Substitutions in a minibinder against a head decoration protein

The target was a head decoration protein from Lactobacillaceae.

Target sequence: MKKQIFGTHDILVDDYNATLIANMVDDPSATADADGQKYLMSGVLLTATKNALTSNNGAEALVPTTDATKAQGILRQDYNVAGGAVPASVIVAGTINLARMDETTRAMYTDDLITALKAVLPRVTVINRD

Starting binder sequence: DRRRRRDSDEELAIARLMRNFYAEQLARGNVTDAVLNNFGNSLGQIERWLEENGDYSDEIEARYLLLRELFREFKRRYRRRRQ

Co-folded model of the target and the binder:
Amino acid sequence: MKKQIFGTHDILVDDYNATLIANMVDDPSATADADGQKYLMSGVLLTATKNALTSNNGAEALVPTTDATKAQGILRQDYNVAGGAVPASVIVAGTINLARMDETTRAMYTDDLITALKAVLPRVTVINRD
Amino acid sequence: DRRRRRDSDEELAIARLMRNFYAEQLARGNVTDAVLNNFGNSLGQIERWLEENGDYSDEIEARYLLLRELFREFKRRYRRRRQ
């Protein structure tokens, strides 16, 4: 299947009443693909050792997590992190649309994940509308 | 009834973070496909935001224009390597 999915997934429905933070993002534990690229896709849950929301430290990279209880934000758009951490827009509150995510990332949003996510990011609303 | 968007502190913050990061990458000579693609996509997102939200401030526009000039320099250096 052709991989022209990178760079086209802005999952935020609109920025009215949205809360975003600017932060570095990375995936240091990931293995680069066959072409040497490391894609970090919009919709992945992000976490940092120091809480990015309260530490005022945008330079510590947020990294992906599959543990919704650790989520500090959600990646708004796709990035290639093959060269290390990059600046990104990160969603803390607002409405995200699963229909705008790549298929693999969208599949992570099970009912259980969405329920757990509300405990840590209660102002994120998840919809799935085309 | 217009769709009004105010500049948020975040739009200004992301533009500042991008400028600092990409200026450093350029200074280091890190002109790779990954860097060019990230920069171009992020810049395109700001362009779309400006197009959809015509009530933006002069400040966010000025920051965008500086990023656009920086991106043009990246493209020039990238093209030289291909000649």

All effects on binding were inferred from computed models of the complex, and neither structures nor outcomes were measured.

1. I14F, in the binder's first helix, was predicted to stabilize the complex greatly. Ile14 had rested against the target's strand residues Ala22, Pro87 and Ala88, and Phe14 kept those contacts while also reaching Ser89. The broad ring probably covered these small side chains more fully. Binder Asn38 and Ser42 also engaged target Tyr79, and binder Tyr22 replaced Met18 against Pro87. This design became the current lead.

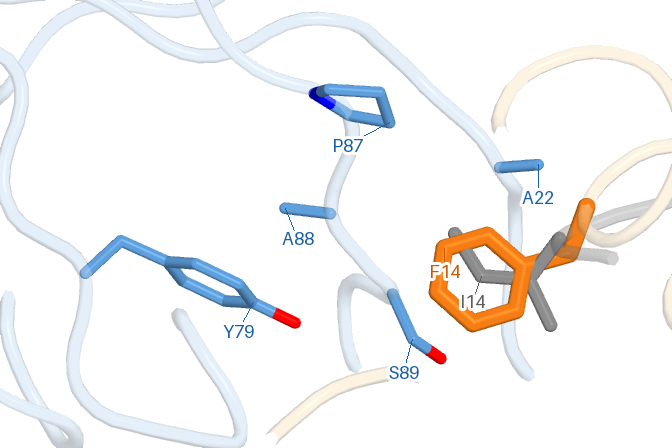
I14F near target Ala22, Pro87, Ala88 and Ser89, with the old side chain gray, the new one orange and target residues blue. Throughout, dashed lines are the polar contacts of just the one model drawn; the text counts only contacts that most of the models share.

2. E11F, F14M and N37L together were predicted to destabilize the complex severely. Glu11 had only grazed target Leu20, and Phe11 found no lasting partner. Met14 lost the ring's contact with Ser89, while Leu37, in the second helix, settled against target Phe6. Hydrogen bonds from binder Glu10 and Ser42 also disappeared. Losing the ring at 14 plausibly contributed, but the substitutions were not tested separately.

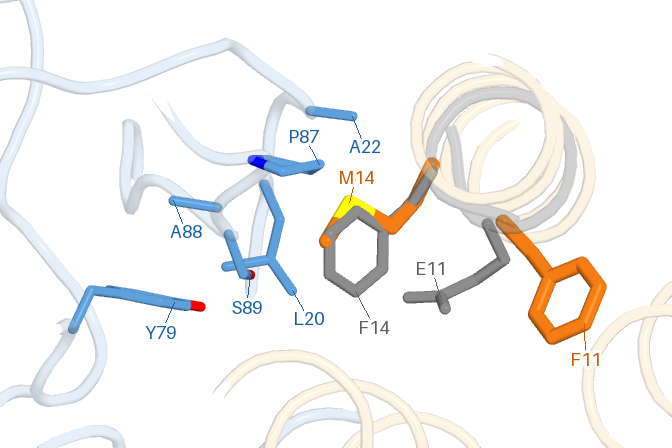
F14M and E11F with target Leu20, Ala22, Pro87 and Ser89.

3. The combination E10M, Y22V and R48I was also predicted to be strongly destabilizing. The binder could no longer be placed reliably, so its new contacts were unknown. In the current lead, Glu10 hydrogen-bonded to the backbone of target Ala22, Tyr22 lay against Pro87, and Arg48 formed a salt bridge with target Asp10. Methionine and isoleucine cannot replace those polar interactions, a possible reason for the loss.

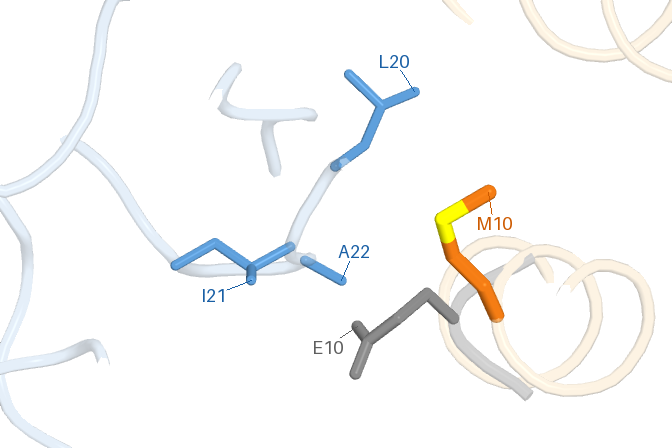
E10M, overlaid on the earlier design's pose, beside target Leu20, Ile21 and Ala22.

4. For F21M with A34T, the prediction was a large destabilization. Phe21, in the first helix, had covered the target's hydrophobic Met24, Val86 and Pro87, whereas Met21 reached only the last two. Thr34, in the second helix, touched Asn80 as alanine had, and binder Phe14 slipped off Ala22. Either the missing ring or the bulkier residue at 34 could have been responsible.

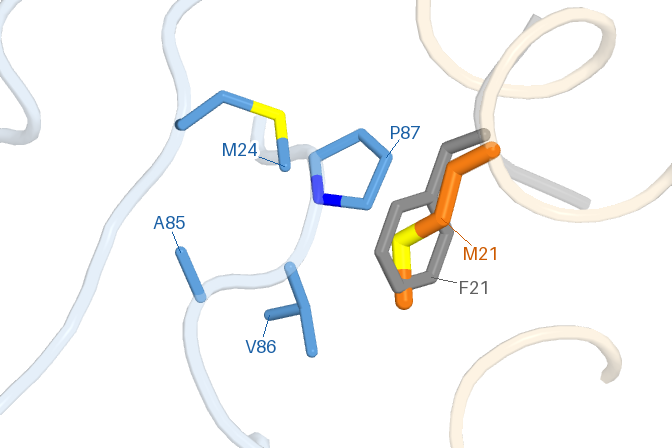
F21M with target Met24, Val86 and Pro87.

5. M18L and Q45E were predicted to stabilize the complex. Leu18 sat against target Pro87, which Met18 had only brushed, although binder Phe14 and Tyr22 lost contact with that proline. In the second helix, Glu45 stayed beside target Arg76 and exchanged glutamine's hydrogen bonds to Gln77 and Ser89 for one to Tyr79. Binder Asn41 also closed on Gln77 and Tyr79. A negative charge near Arg76 may have helped, though no salt bridge appeared. Both substitutions entered the current lead, with their separate contributions unknown.

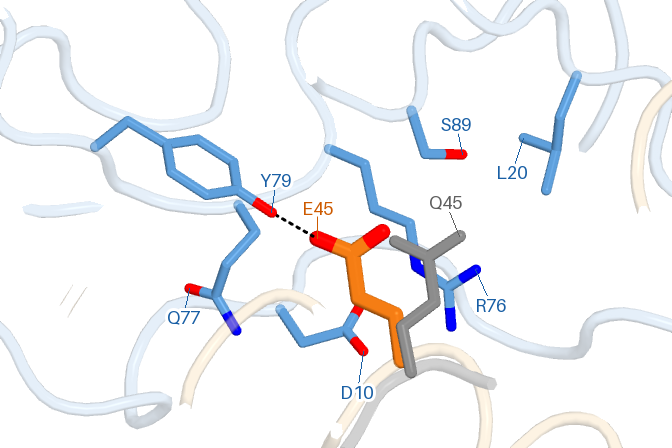
Q45E among target Arg76, Gln77, Tyr79 and Ser89.

6. Pairing F21I with A34S sharply destabilized the predicted complex. Ile21 retained target Met24 and Pro87 but lost Val86, and Ser34 remained against Asn80. As in trial 4, removal of the ring coincided with replacement of Ala34 by a hydroxyl-bearing residue. Serine and threonine both favor helices less than alanine does, so position 34 remained as much a suspect as position 21.

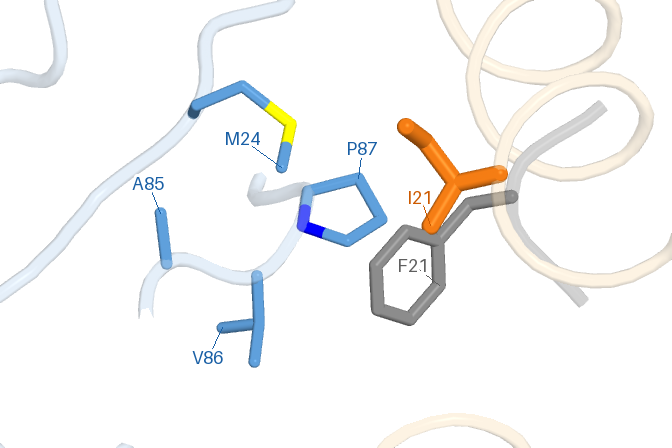
F21I with target Met24, Val86 and Pro87.

7. D7A, A23G and W49F gave a predicted stabilization. Positions 7, in a loop, and 23, in the first helix, had no persistent target contact before or after. Phe49, in the second helix, lay against target Asp15 just as tryptophan had. Elsewhere, binder Phe14 regained Pro87, and Glu11 took over from Glu10 against Leu20. These small shifts did not clearly explain the gain, and all three substitutions were carried into the current lead.

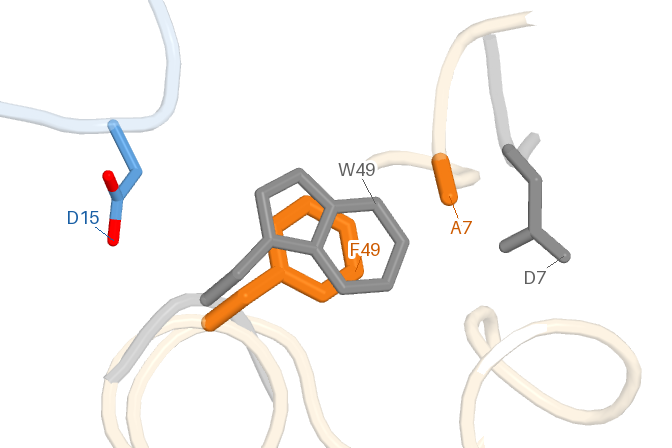
W49F and D7A, with target Asp15.

8. N41T left the predicted stability essentially unchanged. Asn41 had touched target Gln77 and hydrogen-bonded to the backbone of Asp78. Thr41 instead bonded to Gln77 through its own backbone and contacted Tyr79, while binder Glu45 traded its bond to Tyr79 for a salt bridge with Arg76 and a bond to Gln77. This target loop apparently accepted more than one polar arrangement. The current lead kept Asn41.

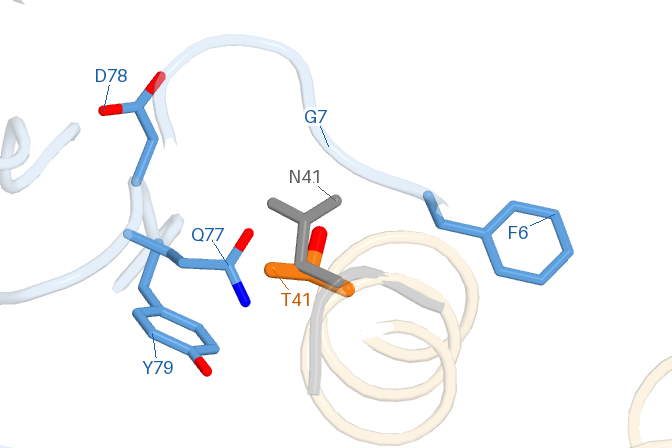
N41T beside target Gln77, Asp78 and Tyr79.

9. R3M, F14Q and R48Y were predicted to destabilize the complex. Met3, in the binder's N-terminal loop, lost arginine's contact with target Tyr16. Gln14 kept Ala22 and hydrogen-bonded to Ser89, but left Pro87 and Ala88. Arg48 had formed salt bridges with target Asp10 and Asp15 and hydrogen bonds to the backbone of Leu12 and Val13, and Tyr48 made only glancing contacts. Removing the positive charge near target Arg76 and Arg100 apparently did not offset the combined losses.

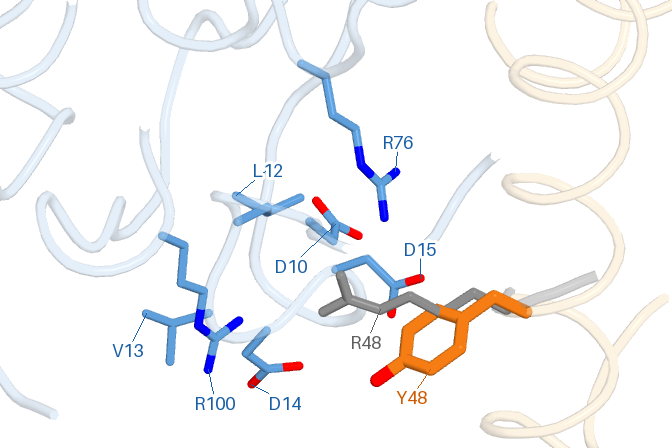
R48Y among target Asp10, Leu12, Val13, Asp15, Arg76 and Arg100.

10. With F21Y, the complex was predicted to be about as stable as before. Tyr21 covered target Met24, Val86 and Pro87 just as phenylalanine had, suggesting that the site had room for the hydroxyl but gained little from it. Binder Glu45 again formed a salt bridge with Arg76, without a net benefit. Phe21 was retained.

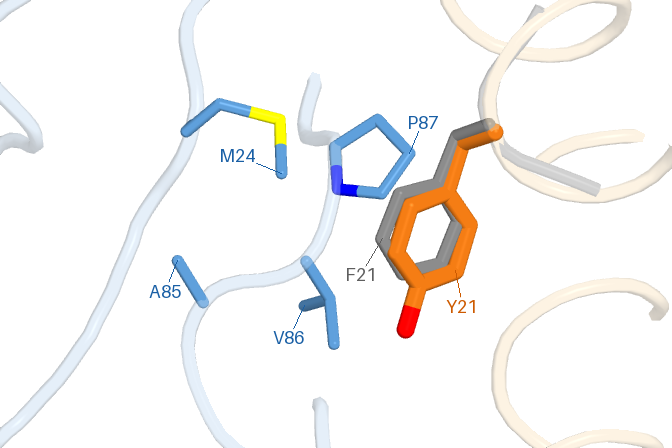
F21Y with target Met24, Val86 and Pro87.

11. F21H likewise made no appreciable difference to predicted stability. His21 touched only target Pro87, giving up Met24 and Val86, and the Glu45 salt bridge reappeared. Loss of those hydrophobic contacts was therefore a poor explanation for trials 4 and 6. A flat ring against the proline may have been what mattered, or the damage in those trials may have come from position 34. The current lead stood.

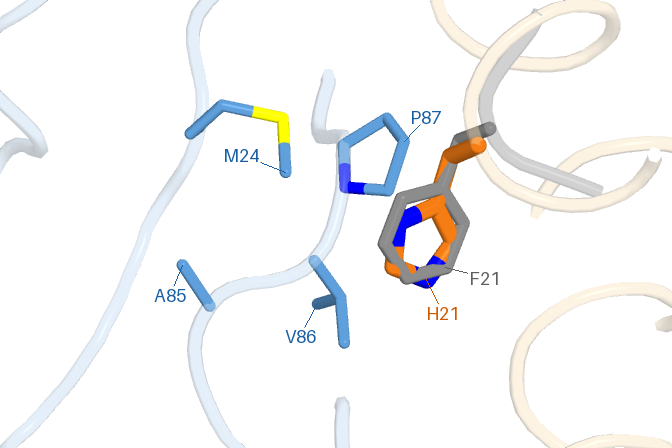
F21H with target Met24, Val86 and Pro87.

12. S42G, in the second helix, was predicted to be roughly neutral. Ser42 had hydrogen-bonded to target Tyr79, and Gly42 did so through its backbone. The serine hydroxyl thus seemed dispensable, and the helix probably lay very close to the tyrosine. The substitution was not adopted.

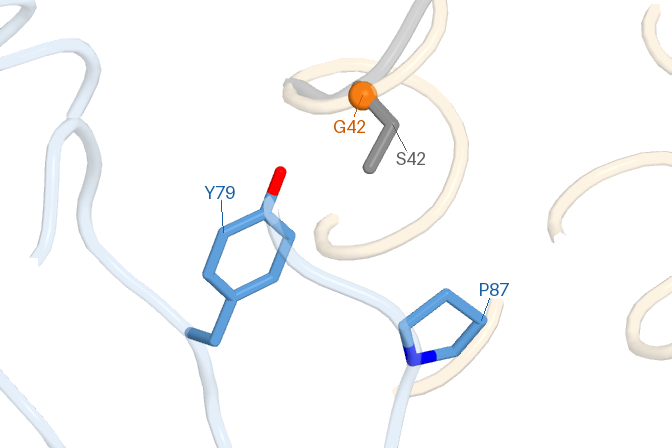
S42G near target Tyr79 and Pro87.

13. A large destabilization was predicted for N41H with S42I. The model gave no trustworthy placement of the binder. Asn41 and Ser42 had fitted against the target loop from Gln77 to Tyr79, and each had tolerated a compact replacement. A ring and a branched hydrophobic side chain may have crowded that loop, though either alone might have been enough.

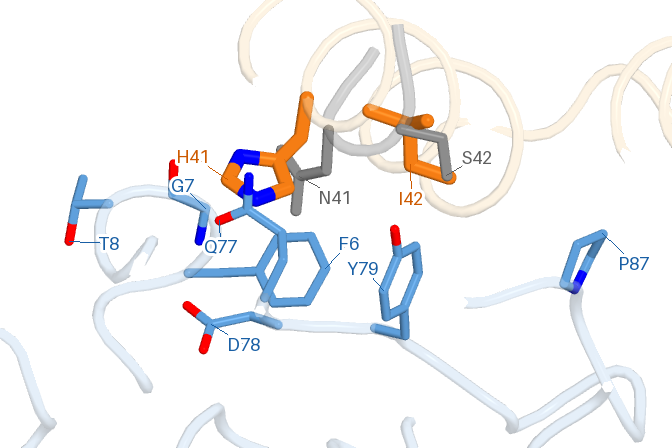
N41H and S42I, overlaid on the earlier design's pose, near target Gln77, Asp78 and Tyr79.

14. N38L alone was predicted to destabilize the complex drastically. Here too, the binder's position became uncertain. Asn38, in the second helix, had nestled against target Tyr79 and Asn80 and hydrogen-bonded to the Asn80 backbone. Leucine is similar in size but has no polar group, so it would probably leave that backbone without a partner. The amide appeared to be an important anchor.

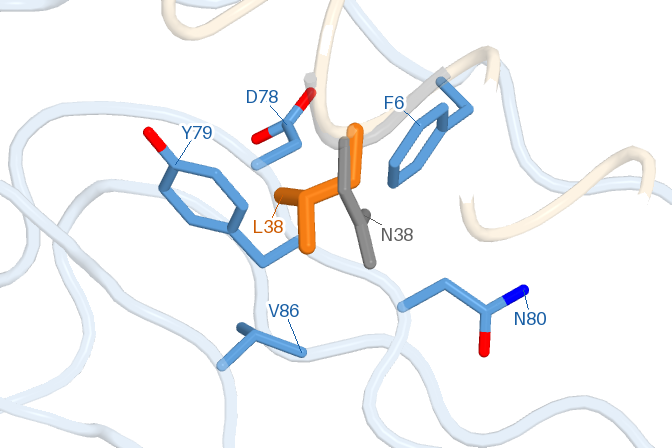
N38L, overlaid on the earlier design's pose, near target Tyr79, Asn80 and Val86.

15. E10D with E11H had little predicted effect on stability. Glu10 had touched target Ile21 and bonded to the Ala22 backbone, whereas the shorter binder Asp10 contacted Leu20 and bonded to its backbone. His11 exchanged glutamate's contact with Leu20 for a hydrogen bond to Asp15. Binder Arg5 let go of Asp15 and Tyr16, while Arg3 and Glu45 gained polar contacts. The exchanges seemed to balance, and neither substitution was kept.

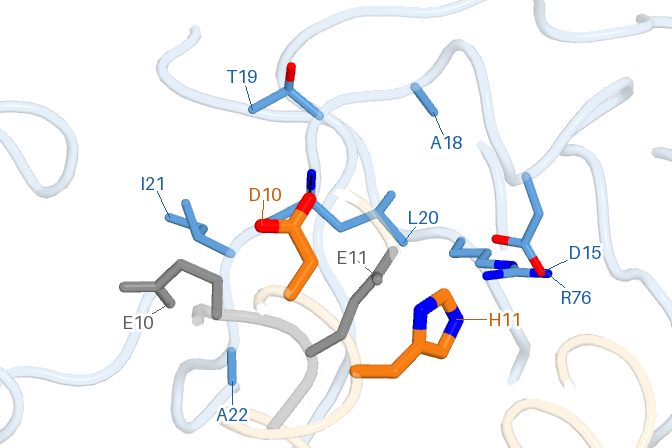
E10D and E11H with target Asp15, Leu20, Ile21 and Ala22.

16. N38S and E45Y were predicted to destabilize the complex considerably. Ser38 preserved the hydrogen bond to the target's Asn80 backbone but left Tyr79 for Val86. Tyr45 leaned on Leu20 and Arg76, giving up glutamate's contact with Gln77 and its bond to Tyr79. Binder Arg5 also lost its backbone bonds. Keeping the Asn80 bond was thus not sufficient, perhaps because both positions had released Tyr79.

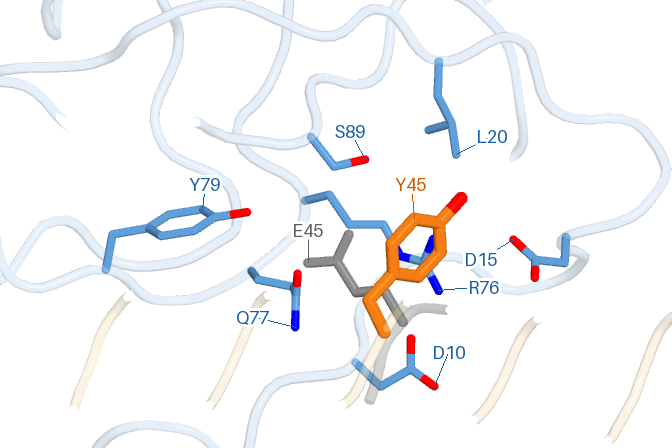
E45Y among target Leu20, Arg76, Gln77 and Tyr79.

The best design overall came from trial 7 and carried D7A, I14F, M18L, A23G, Q45E and W49F. Its modelled interface was well defined, and its complex was predicted to be far more stable than the starting one.

Final binder sequence: DRRRRRASDEELAFARLLRNFYGEQLARGNVTDAVLNNFGNSLGEIERFLEENGDYSDEIEARYLLLRELFREFKRRYRRRRQ

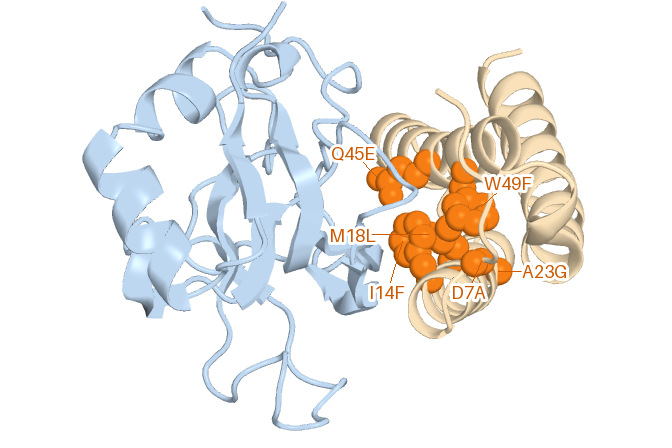
The final complex, with the target pale blue, the binder pale orange and side chains that differ from the start as orange spheres.

On the first helix, the predictions favored hydrophobic cover for the target's strands around Ala22, Met24 and Pro87. Phenylalanine at binder position 14 gave the clearest gain, with Leu17 and Leu18 alongside it. At 21, phenylalanine, tyrosine and histidine served about equally.

On the second helix, they favored compact, mostly polar residues facing the target loop from Arg76 to Asn80: alanine at 34, asparagine at 38, asparagine or threonine at 41, serine or glycine at 42 and glutamate at 45. Arg48 complemented the target's Asp10 and Asp15, with Phe49 beside it.

The clearest thing to avoid was leucine in place of Asn38. The predictions also disfavored combinations that removed the ring at 14 or the charge at 48, added bulk at 41 and 42, paired Ser38 with Tyr45, or replaced Ala34 along with the ring at 21, although none of these effects could be assigned to a single substitution.